Biochemist: The target is a bacterial histidine triad nucleotide-binding protein: MNDSLFTKIRKGEIPGNIVYQDELCFAIEDIAPQAPIHILIIPIKEIEKVSDTSEEDINLLGHLLHVSKKIAQDHNLDNSYRLIINNGAKAGQTVFHIHVHLLGGKSLEWHPA

The starting nanobody, numbered sequentially along its chain, is: QVQLVESGGGSVQAGGSLRLSCAASGSISSSYVMAWFRQAPGKGREGVAVIGSRSAYFDAVKGRFTISQDNAKNTLYLQMNSLKPEDTAMYYCAAIEPGEFGISALVEESVDYWGQGTQVTVSS

Structural biologist: Every structure and outcome here comes from computational prediction, not from an experiment.

Biochemist: In the first trial, do Y57E, G99R and F101Y make the binder less effective?

Structural biologist: Yes, the prediction is worse, with no reliable pose. Beforehand, F101 in the binder's CDR3 rests against target F6, L40, V95 and H101, while the other two positions contribute little contact. A hydroxyl might suit that largely hydrophobic patch poorly, but either new charge could also be responsible.

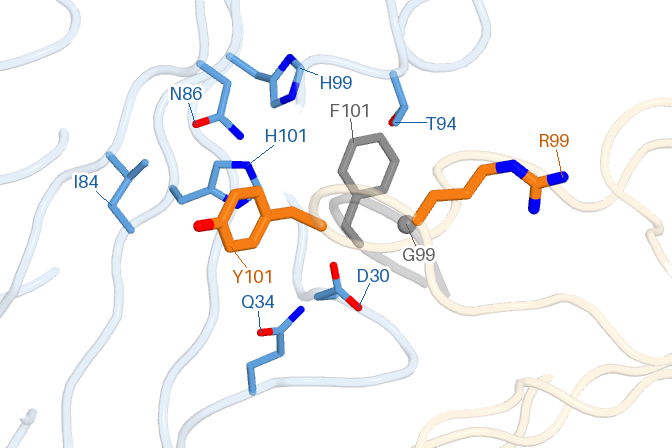
F101Y and G99R laid onto the earlier pose near target D30, N86, H99 and H101, with old side chains gray, new ones orange and target residues blue. The close-ups each come from a single predicted structure, whose polar contacts are dashed; the text counts only contacts that most of the models share.

Biochemist: Does the binder bind better with S53Y and L106F?

Structural biologist: No, predicted binding is about the same. In CDR2, tyrosine lies against target P33 just as serine does. In CDR3, position 106 trades target I14 for P15. Both rings seem tolerated, but despite added contacts around target P15 to N17, we keep the starting design.

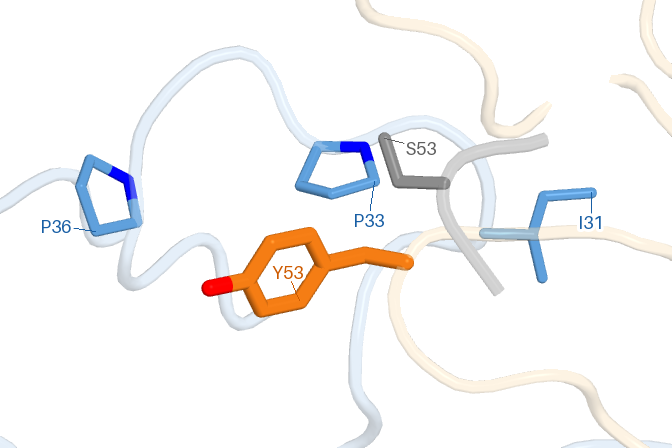
S53Y beside target I31, P33 and P36.

Biochemist: What do V33F, S53L and S104G do to affinity?

Structural biologist: They lower it in the prediction, leaving no dependable pose. Originally, V33 in CDR1 grazes target A32, S53 meets target P33, and S104 in CDR3 has no stable partner. Since tyrosine fits at 53, size there is an unlikely explanation, but I can't assign the loss.

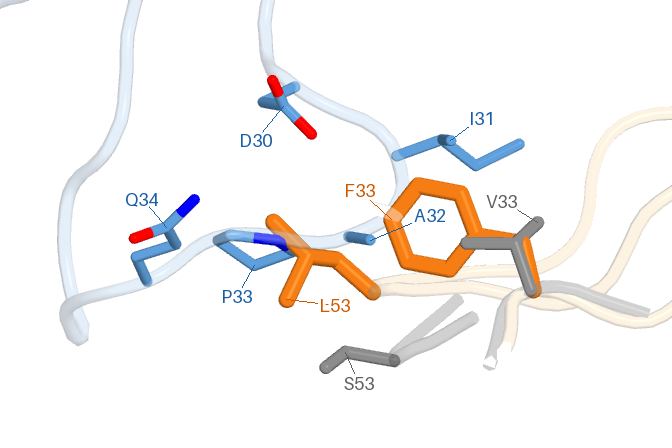
S53L and V33F laid onto the earlier pose near target I31, A32 and P33.

Biochemist: Does R54Y weaken binding?

Structural biologist: No, predicted binding is far stronger, and this becomes the current lead. The CDR2 arginine forms a salt bridge with target E29. Tyrosine instead lies along target N17, E29, D30 and I31 and hydrogen-bonds to the E29 backbone. Binder V33 and S53 also engage target I31, and A56 reaches target P15. A broad fit apparently outweighs the charge pair.

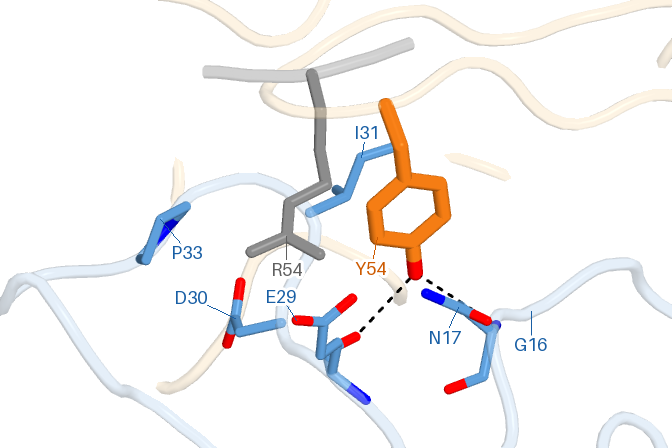
R54Y among target N17, E29, D30 and I31.

Biochemist: Is binding better with Y54P and F58N?

Structural biologist: No, it is predicted to be worse, and the pose moves. Proline keeps only a backbone hydrogen bond to target N17, while position 58, also in CDR2, retains target P15 but loses I14. Binder V33 and S53 let go of target I31. A new contact between binder D59 and target G12 seemingly cannot replace what the aromatic rings provide.

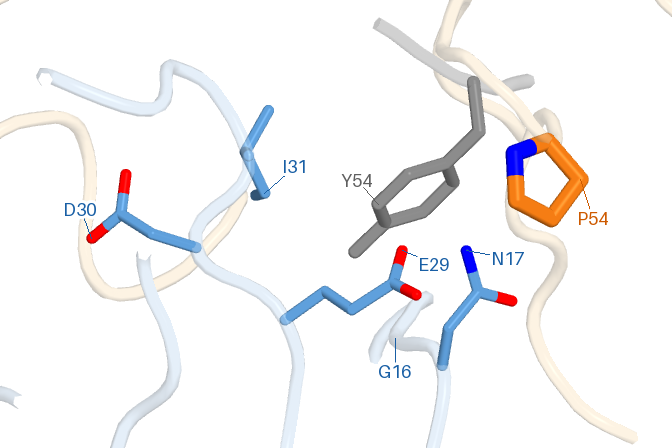
Y54P near target N17, E29, D30 and I31.

Biochemist: How do E100D and S104L affect affinity?

Structural biologist: The computed affinity drops. E100 in CDR3 hydrogen-bonds to target N86, T94, H99 and H101; aspartate, one carbon shorter, holds only T94. Leucine at 104 picks up target I9 and I31, but binder F101 loses target L5, F6 and V95. Shorter reach is a plausible cause, though the leucine may also disturb the loop.

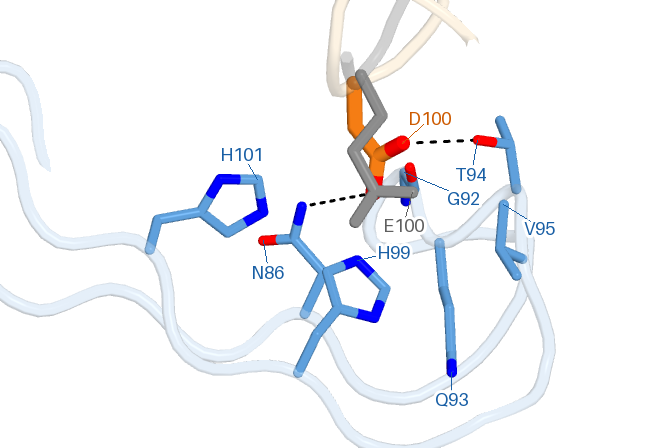
E100D near target N86, T94, H99 and H101.

Biochemist: Do A56L, F101S and S104P leave the binder less effective?

Structural biologist: No, it is predicted to be far more effective, and all three enter the current lead. Leucine extends the CDR2 contact from target P15 to G16 and I31. Serine gives up the phenylalanine's hydrophobic contacts for a hydrogen bond to target D30. Proline only brushes target L5, T94 and V95, but may stiffen CDR3, where I103 now meets target L5 and I28. No single swap can take the credit.

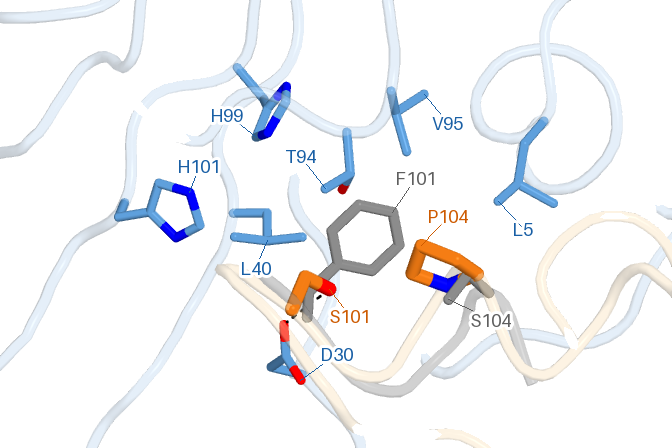
F101S and S104P near target L5, D30, L40 and V95.

Biochemist: Does it bind better with S53G and I103L?

Structural biologist: Yes, the prediction improves, and both join the current lead. Glycine loses the serine side chain's contacts but keeps the backbone-to-backbone hydrogen bond with target I31. Leucine stays on target I28 and D30, exchanging L5 and F6 for I31. Binder E100 also gains a hydrogen bond to the target V95 backbone, while bonds to target Q34 disappear. Perhaps the loops settle better around target I31.

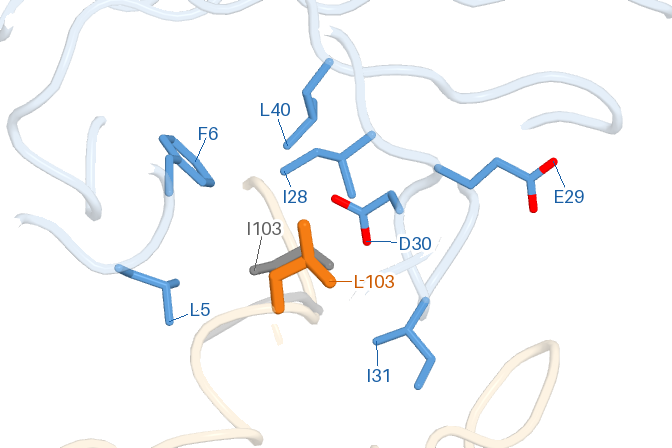
I103L among target L5, F6, I28, D30 and I31.

Biochemist: What does P104G do to affinity?

Structural biologist: It lowers the predicted affinity. In the current lead, proline sits against target L5 and V95, whereas glycine hardly reaches L5. This swap stands alone, so the proline does contribute, presumably through nonpolar contact, backbone restraint or both.

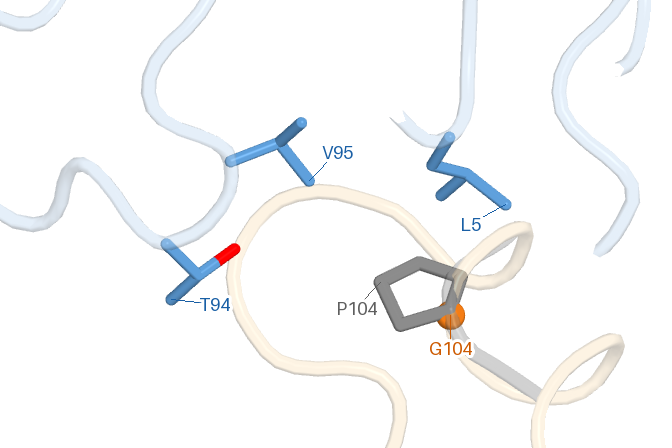
P104G beside target L5, T94 and V95.

Biochemist: Do Y57W and F58I impair binding?

Structural biologist: Yes, severely, according to the prediction. Either ring at 57 merely skims target P15. F58 covers target I14 and P15, but isoleucine reaches only P15. That suggests a flat ring suits this hydrophobic surface, although so small a contact change doesn't fully explain so large a loss.

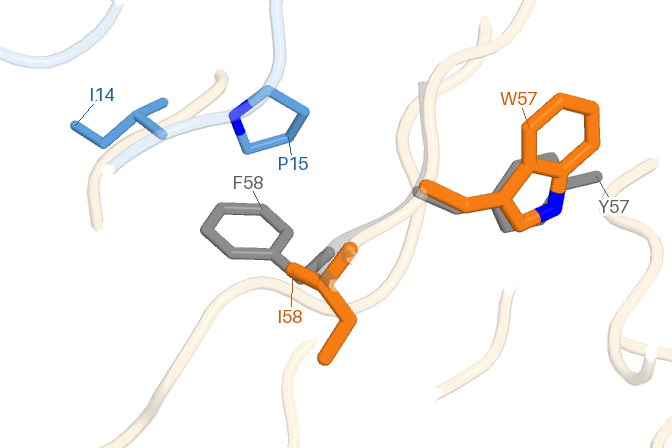
F58I and Y57W beside target I14 and P15.

Biochemist: Does binding improve with Y54R, S101P and L103I?

Structural biologist: No, it is expected to be far worse. Arginine recovers the salt bridge with target E29 but loses much of tyrosine's footprint. Proline abandons the hydrogen bond to target D30 and meets F6, L40, V95 and H99, while isoleucine leaves target I31 for F6 and L40. Given the earlier R54Y result, reversing it probably accounts for part of the loss.

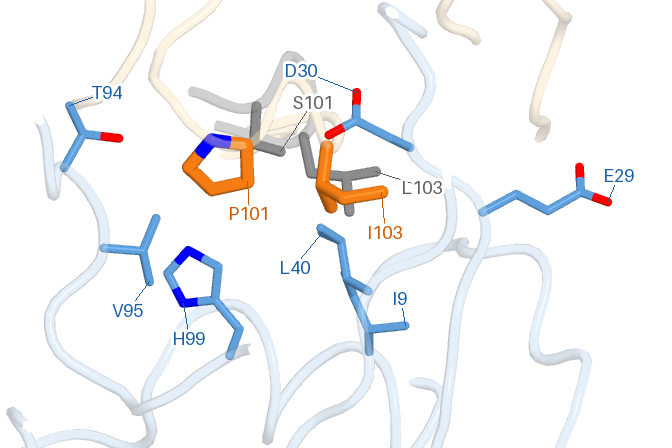
L103I and S101P near target D30, L40, V95 and H99.

Biochemist: What happens to affinity with G102W?

Structural biologist: The modelled affinity falls sharply. This CDR3 position keeps its backbone hydrogen bond to target D30, and tryptophan adds contact with target A32. But its neighbours pay: binder Y54 loses packing against target E29, P98 loses target A32, and L103 loses target I31. I infer that there is too little room for a large side chain.

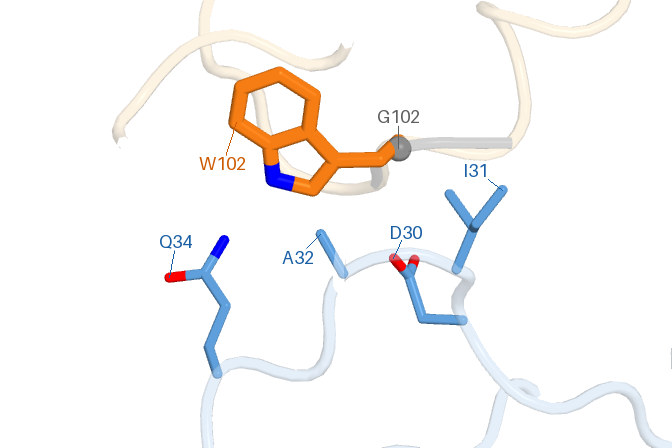
G102W near target D30, I31, A32 and Q34.

Biochemist: Do Y54D and G102R make the binder less effective?

Structural biologist: Yes, much less in the prediction, and it docks differently. Aspartate scarcely touches target N17, and may be repelled by the acidic E29 and D30 nearby. Arginine forms a salt bridge with target D30 and bonds to the A32 backbone, yet binder V33, V50 and G53 all lose target I31. The new charge pair doesn't appear to compensate.

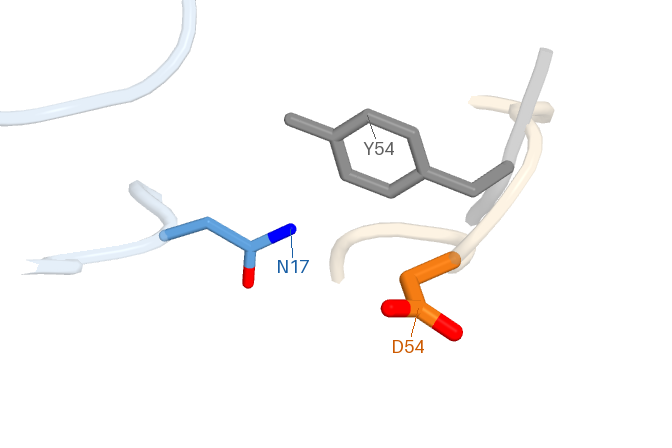
Y54D near target N17, with the old binder laid onto the new pose.

Biochemist: Is binding stronger with Y54F, F58V and L103P?

Structural biologist: No, it is predicted to be weaker. Phenylalanine keeps tyrosine's packing but, lacking the hydroxyl, loses the bond to the target E29 backbone. Valine loses target I14 and only grazes P15. Proline moves from target I28, D30 and I31 to L5, F6 and V95, and binder E100 loses part of its hydrogen-bond network. Any of these could contribute.

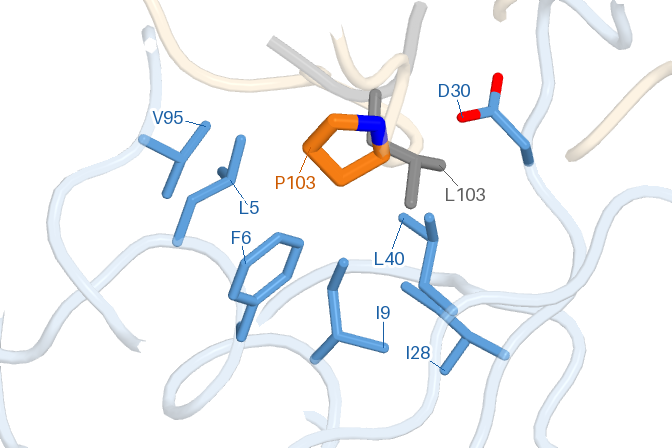
L103P near target L5, F6, I28, D30 and V95.

Biochemist: What do S31N, E100D and P104R do to affinity?

Structural biologist: Nothing meaningful in the prediction, so the current lead stays. Position 31 in CDR1 has no lasting contact either way, and arginine at 104 retains target V95 but not L5. Aspartate loses target N86 and H101, yet bonds to T94, H99 and the backbone of T94 and V95. It keeps more than in its earlier trial, so the shorter acid can apparently serve when its surroundings allow.

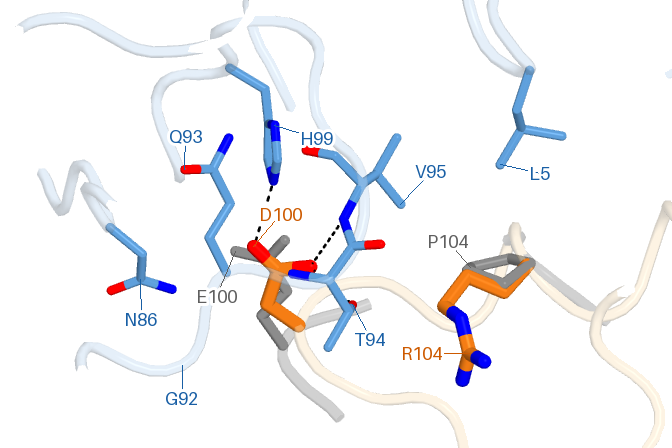
E100D and P104R near target L5, N86, T94, V95 and H99.

Biochemist: Does E100V weaken binding?

Structural biologist: Yes, the predicted loss is large. Valine's side chain cannot hydrogen-bond, and it makes only glancing contact with target N86 and H101. The glutamate's whole network disappears, and binder L106 also loses target I9 and P15. The carboxylate seems to anchor CDR3 in this polar pocket.

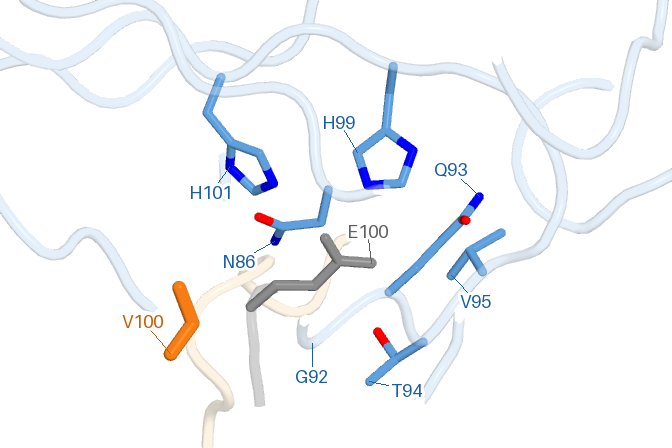
E100V near target N86, T94, V95, H99 and H101.

Biochemist: Which design is best overall?

Structural biologist: The one carrying S53G, R54Y, A56L, F101S, I103L and S104P. It has a confidently modelled interface and is predicted to bind far better than the start: QVQLVESGGGSVQAGGSLRLSCAASGSISSSYVMAWFRQAPGKGREGVAVIGGYSLYFDAVKGRFTISQDNAKNTLYLQMNSLKPEDTAMYYCAAIEPGESGLPALVEESVDYWGQGTQVTVSS

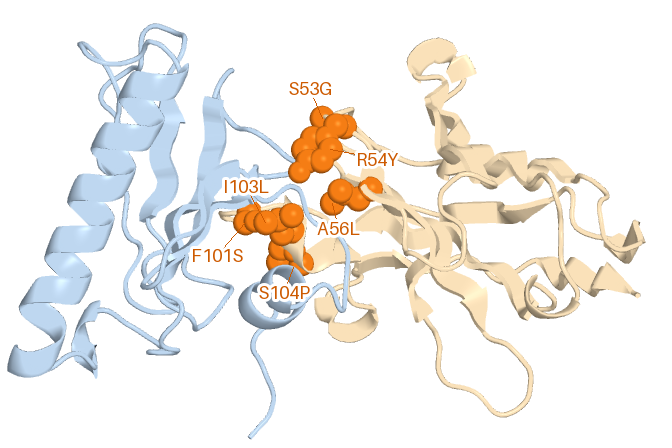
The final complex, with the target pale blue, the binder pale orange and side chains that differ from the start as orange spheres.

Biochemist: So what does this target want from a binder?

Structural biologist: The predictions favor an acid at binder position 100, with glutamate reaching target N86, T94, H99 and H101 most fully. They favor tyrosine at 54 along target E29 to I31, glycine at 102 against target D30, and proline over glycine at 104, beside target L5 and V95. Single swaps support each of those positions.

With less certainty, since these swaps come in groups, they favor glycine at 53, leucines at 56 and 103 around target I31, serine at 101 bonding to target D30, and phenylalanine at 58 over target I14 and P15.

They argue against a nonpolar replacement for the acid at 100, bulk at 102, and losing the ring at 54 or 58. Above all, avoid trading the close fit around target I31 for a salt bridge to E29 or D30.